Side-chain variants of a nanobody against an ANR family transcriptional regulator

The surface that this nanobody covers on its target, an ANR family transcriptional regulator, is formed by a helix and the strands beside it. Phenylalanines and an isoleucine make a hydrophobic patch, bordered by an aspartate, several basic side chains and backbone groups available for hydrogen bonding. All structures and binding effects described here are computed estimates that experiments would have to confirm.

The target sequence is: MVIKAKNLQDAEELLHSGISKVELAYDIGSDDFFRLATHWCDRGARITKGHRHFVVQMKSFAIPPNH

The starting nanobody sequence is: QVQLVESGGGLVQPGGSLRLSCAASGFGVTFSNFNLIGWFRQAPGQGLEAVAAIIVADGYPYYADSVKGRFTISRDNSKNTLYLQMNSLRAEDTAVYYCAAFGGRLPGPPRPERYWGQGTLVTVSS

A model of the two together, with the target as the first chain:
Amino acid sequence: MVIKAKNLQDAEELLHSGISKVELAYDIGSDDFFRLATHWCDRGARITKGHRHFVVQMKSFAIPPNH
Amino acid sequence: QVQLVESGGGLVQPGGSLRLSCAASGFGVTFSNFNLIGWFRQAPGQGLEAVAAIIVADGYPYYADSVKGRFTISRDNSKNTLYLQMNSLRAEDTAVYYCAAFGGRLPGPPRPERYWGQGTLVTVSS
């Protein structure tokens, strides 16, 4: 199941709360994208480019990061 | 051991072009084993800035707004090499450029998921 995020704050809240699959359903700026992507990839996330928007998927392992 | 080695930096005049290369090496190491691979840069006295990356699963390139239309990221899987073609260079592109790979799932014993190269200097000056 994919939960859609409408902005950066929404995406970070969803990911920090432990949602395992988040679609960045908006035009994320490059600075925000790279910061989010490198941070979450270091914590086991996988990023794909869906049909229109990036998808960030956490593996069902390890406790979700707190920040 | 995993190594990312950049090359192709140098001195170039404004409006010029350079092509940077980043060769990945080590047992079982290929860029295809990472989720995000790309280029970052740091100008003197400044913080690190993302330049361009490829989302490996899709092959999708993504660029910082400051370089769109001027820089092109690509890779050659047969050579295990990541490239950055830099055209229409400007003085503000002067920086040390680093190759980086994130989200690695390398075979064998557990190894770090993220690697950085040593950097290659690009100077754009009249």
């Amino acid at each position: 199941m994919v939960i859609k995020a409408k902005n950066l704050q929404d995406a970070e809240e969803l990911l920090h709360s432990g949602i395992s699959k988040v679609e960045l359903a908006y035009d994320i700026g490059s600075d925000d994208f790279f910061r989010l992507a490198t941070h979450w990839c270091d914590r086991g996330a996988r990023i794909t480019k869906g049909h229109r928007h990036f998808v960030v998927q956490m593996k069902s392992f390890a406790i979700p990061p707190n920040h | 051991q995993v190594q990312l080695v950049e090359s192709g930096g140098g001195l170039v005049q404004p409006g010029g072009s350079l092509r940077l290369s980043c060769a990945a090496s080590g047992f079982g190491v290929t860029f295809s084993n990472f989720n995000l691979i790309g280029w970052f840069r740091q100008a003197p006295g400044q913080g690190l800035e993302a330049v361009a990356a490829i989302i490996v699963a899709d092959g999708y390139p993504y660029y910082a707004d400051s370089v769109k239309g001027r820089f092109t990221i690509s890779r050659d899987n047969s050579k295990n090499t990541l490239y950055l073609q830099m055209n229409s260079l400007r003085a503000e592109d002067t920086a040390v450029y680093y190759c980086a790979a994130f989200g690695g799932r390398l075979p064998g014993p557990p190894r770090p998921e993220r690697y950085w190269g040593q950097g290659t200097l690009v100077t754009v000056s009249s």

Residues are numbered sequentially along each chain, without an antibody scheme. At the start, the binder's CDR2 loop covers the hydrophobic patch, CDR1 lies where helix meets strand, and CDR3 approaches target Asp42 and Arg46. Every edit is made in the binder, on the best design so far, and is carried forward only where stated.

The first design carries Tyr60Phe/Tyr62Asn. Binder Tyr60 rests on target Lys49 and Phe54, while Tyr62 lies against target Ser30, Phe33, Phe34 and Phe54 and hydrogen-bonds to the Ile28 backbone. Together the edits are predicted to strongly disfavor binding. No reliable pose emerges. Losing a ring from the phenylalanine patch is a plausible cause, although the missing hydroxyl at position 60 may contribute.

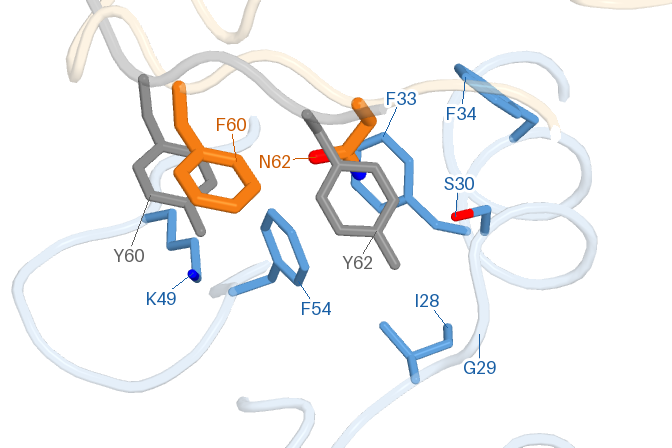
Tyr60Phe/Tyr62Asn near target Phe33, Phe34, Lys49 and Phe54, with old side chains gray, new ones orange and target residues blue. Each close-up shows one of several predicted models, with close polar atoms joined by dashes; the description keeps to bonds found in a majority of the models.

Leu36Trp/Ile55Trp enlarges two aliphatic residues. Binder Leu36 grazes target Ala37, Thr38 and Cys41, and Ile55 sits against target Ile47, Thr48 and Phe54. Predicted engagement is greatly reduced relative to the starting design. The binder cannot be placed with confidence, perhaps because one or both indole rings are too large for the space between the proteins.

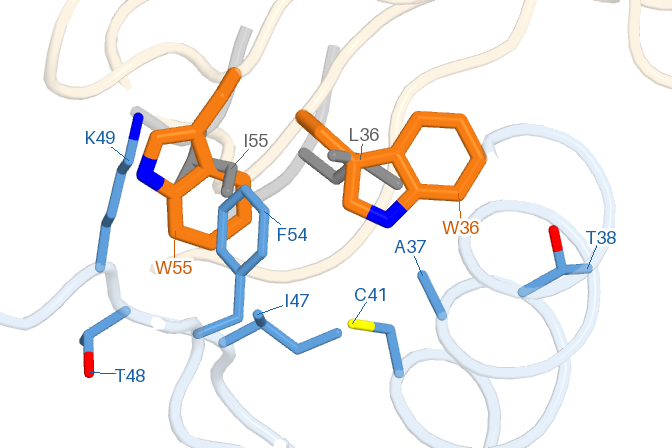
Leu36Trp/Ile55Trp with target Ala37, Thr38, Cys41, Ile47 and Phe54.

Arg105Tyr/Arg114Thr removes two positive charges from CDR3. Binder Arg105 touches target Arg46 and lies near Lys59, both also positive, whereas Arg114 forms a salt bridge with target Asp42. The pair is predicted to be strongly affinity-enhancing, and both edits are carried forward. Tyr105 now leans on target Lys59, and Thr114 hydrogen-bonds to target Asp42. Elsewhere, binder Asn35 shifts its hydrogen bond from the backbone of target Ile47 to that of Ala45, and binder Tyr62 loses its bond to target Ile28. Relief of charge repulsion probably helps, though this design alone cannot separate the edits.

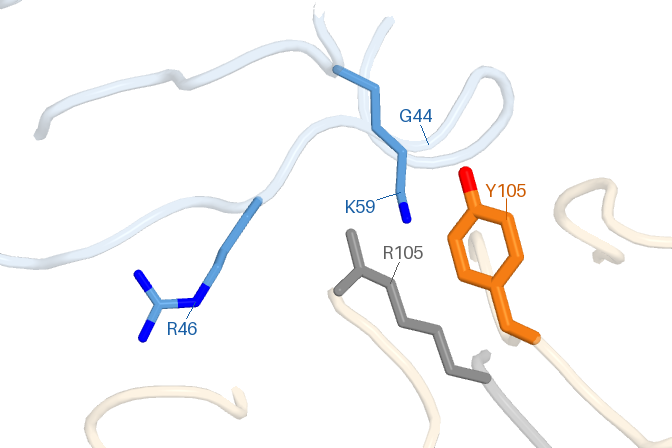
Arg105Tyr with target Gly44, Arg46 and Lys59.

Gly103Asn adds a side chain where the binder only brushes target Cys41 and Asp42. Carrying it, the binder is expected to bind far worse than the best design so far. Asn103 hydrogen-bonds to the backbone of target Gly44 and Ala45, but binder Asn35 loses its packing against target Cys41 and Ala45, and Tyr105 leaves target Lys59. The new bonds appear to come at the expense of the neighboring fit.

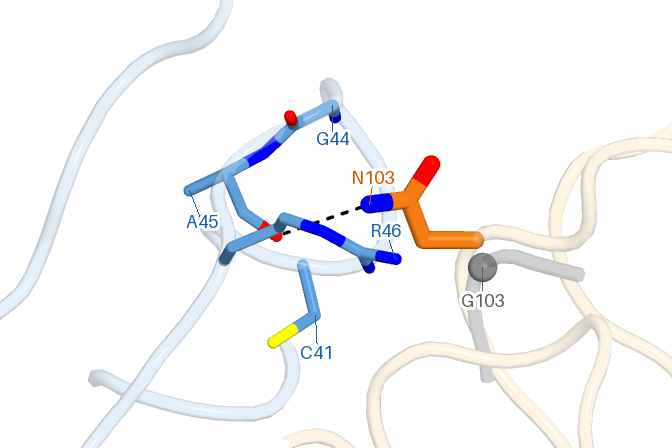
Gly103Asn with target Cys41, Gly44, Ala45 and Arg46.

Asn35Trp replaces the small amide that nestles against target Cys41 and Ala45 and bonds to the Ala45 backbone. In the prediction, this design underperforms the best so far by a wide margin. The tryptophan touches target Ala45 and Arg46 but keeps neither the hydrogen bond nor the Cys41 contact, suggesting that this stretch of backbone suits a compact polar partner.

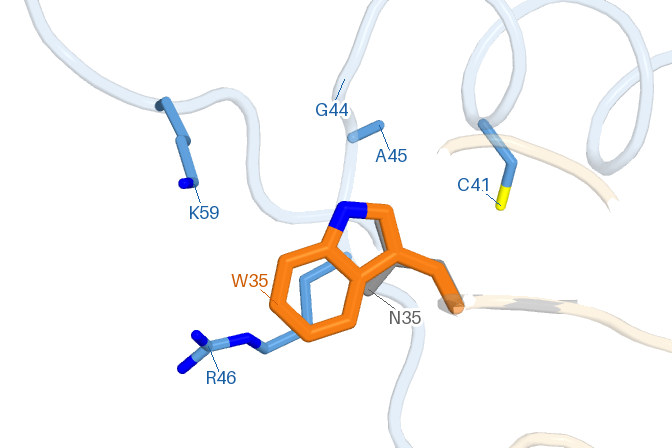
Asn35Trp with target Cys41, Ala45 and Arg46.

Val56Ser/Asp58Ser alters CDR2, where Val56 has no persistent target contact and Asp58 touches target Thr48 and Lys49, hydrogen-bonding to the latter's backbone. The modelled interface is likely much worse than that of the best design so far. Neither serine holds a contact with the target. Loss of the aspartate's bond is the visible explanation, but the valine may also help shape the loop.

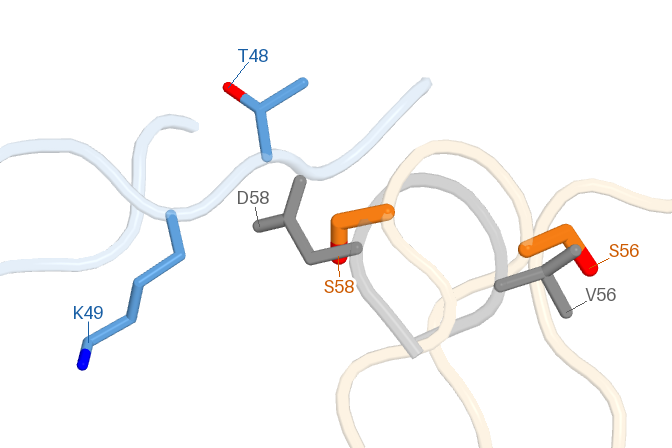
Val56Ser/Asp58Ser with target Thr48 and Lys49.

Ile55Leu moves a methyl branch in the side chain that now meets target Phe33, Ile47 and Phe54. The edit is predicted to favor binding and is carried forward. Leucine keeps those partners and adds target Thr48. Binder Asn35 gains a hydrogen bond to the backbone of target Cys41, and the backbone of binder Glu113 gains one to target Asp42, although binder Asp58 and Pro112 lose some packing. Leucine's shape probably fits the patch better while preserving its hydrophobic cover.

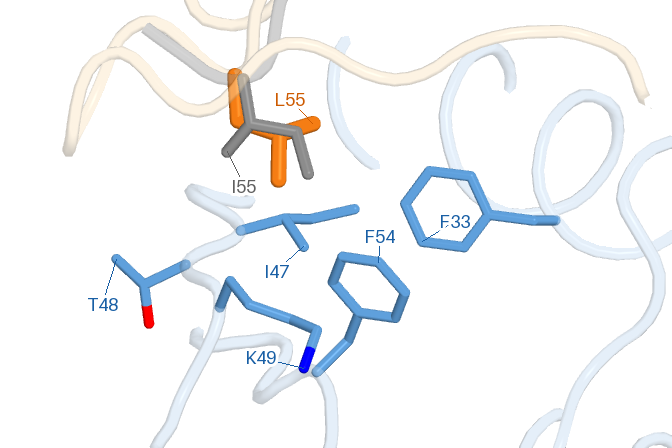
Ile55Leu with target Phe33, Ile47, Thr48 and Phe54.

Gly103Arg puts a long, positive side chain where glycine skims target Cys41 and Asp42. Computed engagement is reduced relative to the best design so far. Arginine makes only the same glancing contacts, with no salt bridge, and the bond from binder Glu113 to target Asp42 disappears. Since asparagine also fares poorly here, the loop may depend on glycine's small size or backbone freedom.

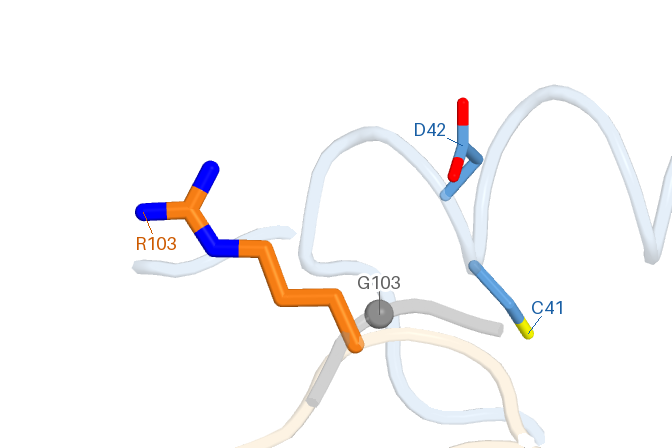
Gly103Arg with target Cys41 and Asp42.

Leu36Thr/Asp58Glu shortens one side chain and lengthens another. Binder Leu36 lies on target Ala37, Thr38 and Cys41, while Asp58 touches target Thr48 and bonds to the Lys49 backbone. The combination is predicted to be strongly affinity-reducing. With no trustworthy pose, the cause could be poorer cover of the helix, a carboxylate pushed beyond its partner, or both.

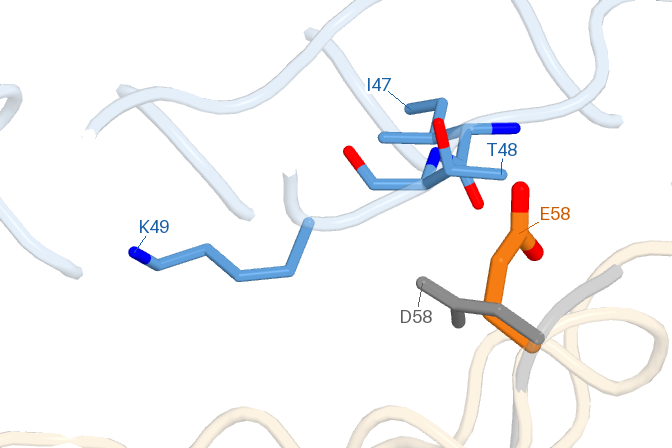
Asp58Glu, laid onto the earlier design's pose, with target Ile47, Thr48 and Lys49.

In Leu55Lys/Phe102Val, the outgoing leucine contacts target Phe33, Ile47, Thr48 and Phe54, and the outgoing phenylalanine covers target Thr38 and Asp42. With these edits, the binder is expected to bind much more weakly than the best design so far. Its placement is uncertain. Burying a charge among hydrophobic residues is generally costly, and valine lacks the ring's reach, so either edit could be responsible.

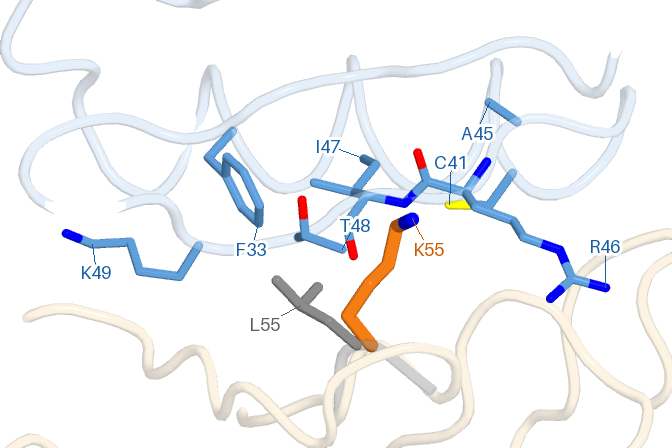
Leu55Lys, laid onto the earlier design's pose, with target Phe33, Ile47 and Thr48.

Pro110Thr changes a CDR3 residue that has no lasting contact with the target. The design roughly matches the best so far in predicted binding and is not carried forward. Threonine likewise finds no steady partner. The bond between binder Glu113 and target Asp42 is lost, which suggests that it contributes little by itself.

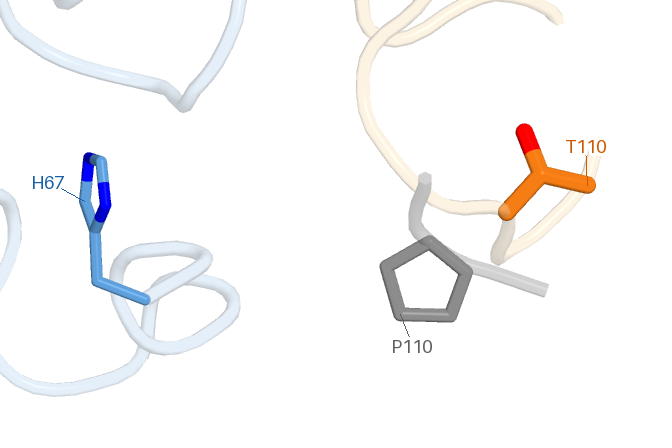
Pro110Thr with target His67.

Asn35Ser/Leu36Val trims adjacent CDR1 residues. Asn35 bonds to the backbone of target Cys41 and Ala45, and Leu36 covers target Ala37, Thr38 and Cys41. The computed interface is likely far poorer than that of the best design so far. Serine touches target Cys41 and Arg46 but keeps only the hydrogen bond to Ala45, while valine reaches only target Cys41. The shorter pair seems unable to span the same surface.

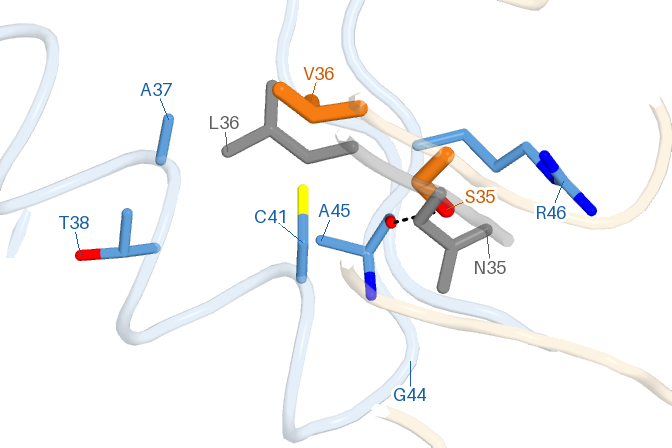
Asn35Ser/Leu36Val with target Ala37, Thr38, Cys41 and Ala45.

Pro110Asn places an amide at the proline position that lacks a steady target partner. The edit has an essentially neutral influence on predicted binding and is not kept. Asparagine makes no stable contact, and binder Glu113 again loses its bond to target Asp42. The position probably tolerates both replacements because it lies outside the working interface.

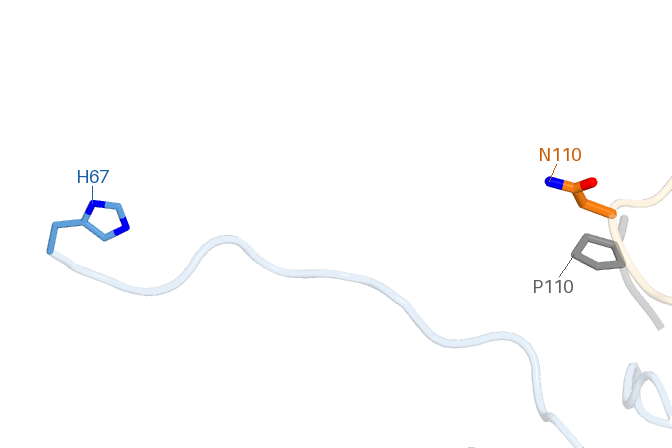
Pro110Asn with target His67.

Tyr62Trp/Phe102Asn changes two aromatic residues, the tyrosine lying on target Ser30, Phe33, Phe34 and Phe54 and the phenylalanine on target Thr38 and Asp42. Predicted engagement falls far below that of the best design so far. No dependable arrangement is found. Tryptophan may crowd the patch and asparagine may leave the helix uncovered, but their shares cannot be separated.

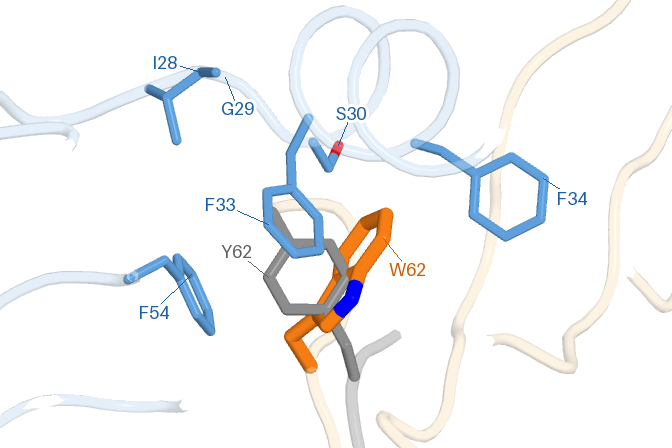
Tyr62Trp with target Ser30, Phe33, Phe34 and Phe54.

Asp58Tyr/Tyr62Leu replaces both the aspartate bonded to the backbone of target Lys49 and the tyrosine on the phenylalanine patch. This design is computed to be markedly affinity-reducing. Tyr58 touches target Lys49 without the hydrogen bond, and Leu62 retains target Phe33 and Phe34 but loses Ser30 and Phe54. Binder Asp65 also loses its backbone bond to target Ser30. Hydrophobic contact alone apparently cannot replace the original shapes and polar bonds.

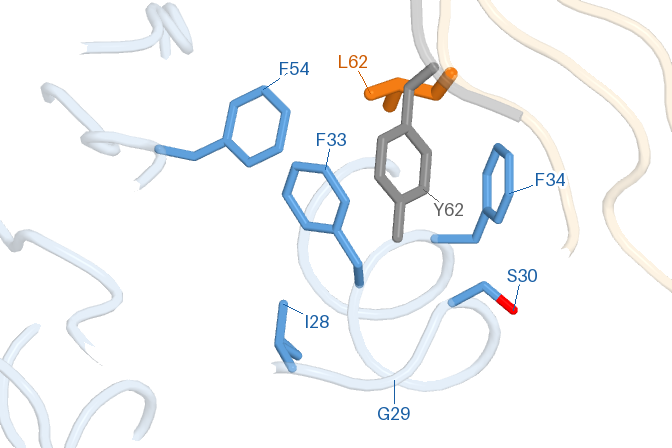
Tyr62Leu with target Ser30, Phe33, Phe34 and Phe54.

Leu36Thr, now on its own, replaces the leucine against target Ala37, Thr38 and Cys41. Carrying this edit, the binder is predicted to bind far worse than the best design so far. No convincing pose remains, so this change is enough for a large loss even without Asp58Glu. Taken with the tryptophan and valine designs, it suggests that the helix suits a nonpolar side chain of leucine's length and shape.

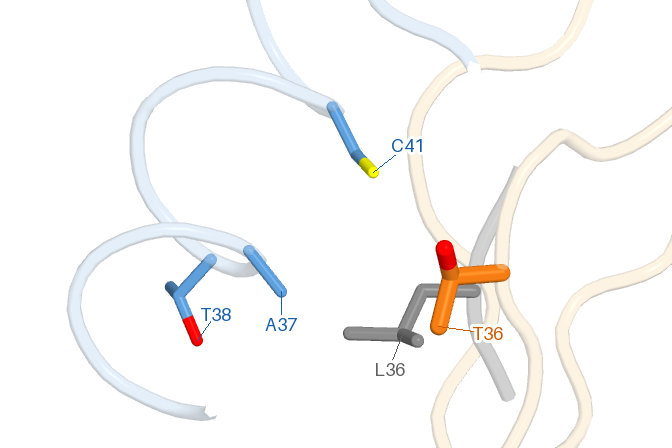
Leu36Thr with target Ala37, Thr38 and Cys41.

Asn35Gln/Val56Pro lengthens the amide bonded to target Cys41 and Ala45 and replaces a valine with no regular target contact. The design is predicted to underperform the best so far. Glutamine touches target Cys41, Gly44 and Ala45 but makes neither backbone bond, and binder Leu55 loses target Phe33. The longer amide may overshoot its partners, or proline may distort CDR2.

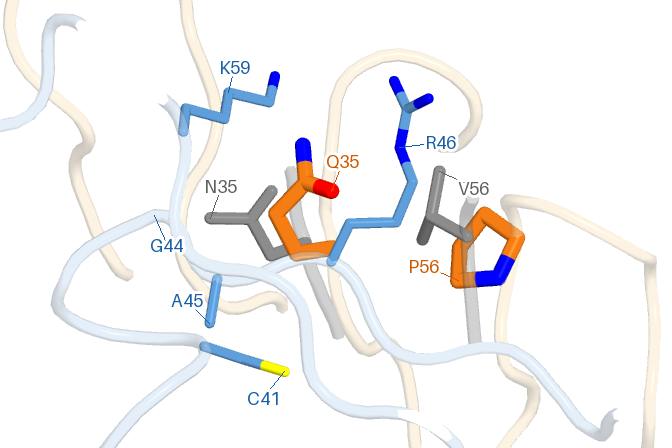
Asn35Gln/Val56Pro with target Cys41, Gly44 and Ala45.

Thr114Arg restores the starting residue where threonine hydrogen-bonds to target Asp42. The modelled interface is likely about equal to that of the best design so far, and threonine stays. Arginine forms a salt bridge with target Asp42 and bonds to the Thr38 backbone, while binder Glu113 loses its bond. Since either residue serves here, the earlier gain from Arg105Tyr/Arg114Thr probably comes mainly from position 105.

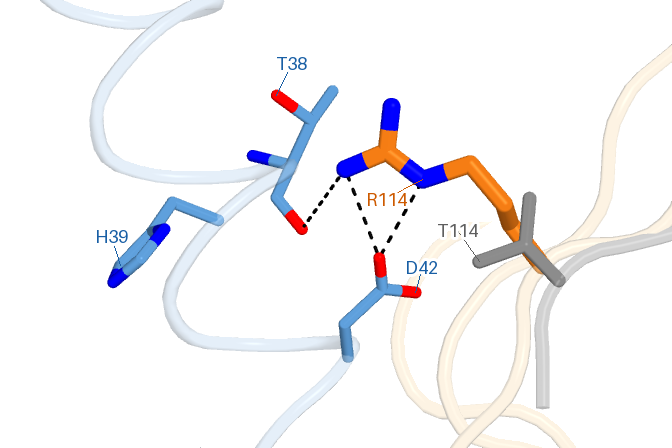
Thr114Arg with target Thr38, His39 and Asp42.

Tyr62Asn/Thr114Asp changes the ring on target Ser30, Phe33, Phe34 and Phe54, together with the threonine bonded to target Asp42. The edits are predicted to disfavor binding heavily. The complex has no well-defined pose. Stripping the aromatic cover from the patch and setting one carboxylate against another are both plausible causes.

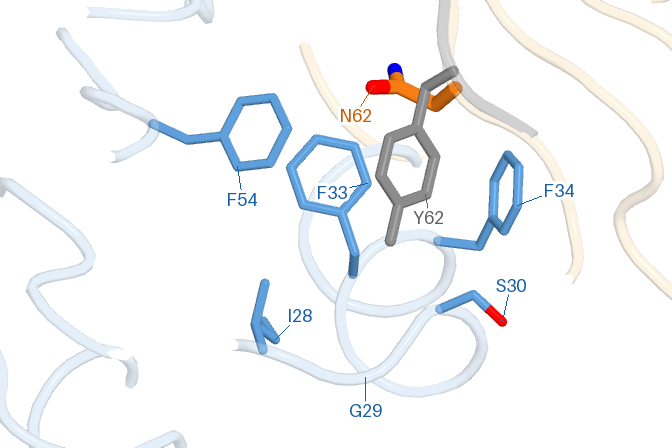
Tyr62Asn, laid onto the earlier design's pose, with target Ser30, Phe33, Phe34 and Phe54.

The best design overall carries Ile55Leu/Arg105Tyr/Arg114Thr. Its interface is modelled with confidence, and it is predicted to bind far better than the start.

Its sequence is: QVQLVESGGGLVQPGGSLRLSCAASGFGVTFSNFNLIGWFRQAPGQGLEAVAAILVADGYPYYADSVKGRFTISRDNSKNTLYLQMNSLRAEDTAVYYCAAFGGYLPGPPRPETYWGQGTLVTVSS

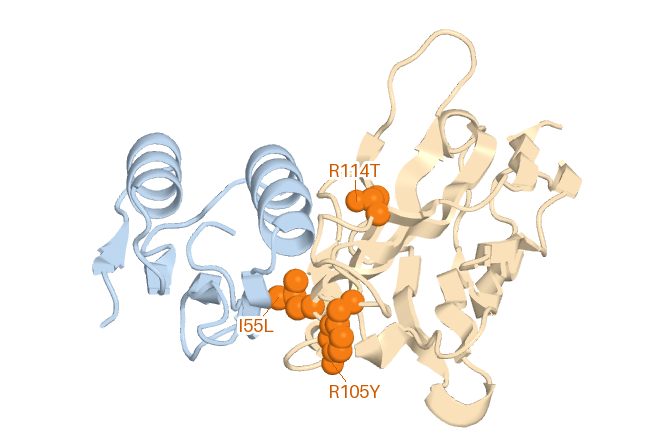
The whole final complex, with the target pale blue, the binder pale orange and the Ile55Leu/Arg105Tyr/Arg114Thr side chains as orange spheres.

The predictions favor a binder that covers this target's hydrophobic surface with closely sized side chains. Leucine is preferred at binder position 55, against target Phe33, Ile47 and Phe54, and at position 36, against the target helix. Binder Tyr60, Tyr62 and Phe102 supply aromatic cover, supported by framework Phe40 and Ala50. Every design that alters one of those three loop aromatics fares much worse, although none isolates a single position.

Around this core, the predictions favor short polar residues that reach the target backbone: asparagine at binder position 35 and, on the evidence of paired edits, aspartate at 58. In CDR3 they favor glycine at 103 and an uncharged residue such as tyrosine at 105, where the benefit seems to lie in removing charge, since the ring makes no steady contact in the final complex. Position 114 accepts threonine or arginine as a hydrogen-bond donor to target Asp42, and position 110 tolerates both polar replacements tried. The predictions argue against bulk at 35, a side chain at 103 and a short polar residue at 36. Less directly, they also argue against positive charge near target Arg46 and Lys59, charged or oversized residues on the hydrophobic patch, and negative charge facing target Asp42.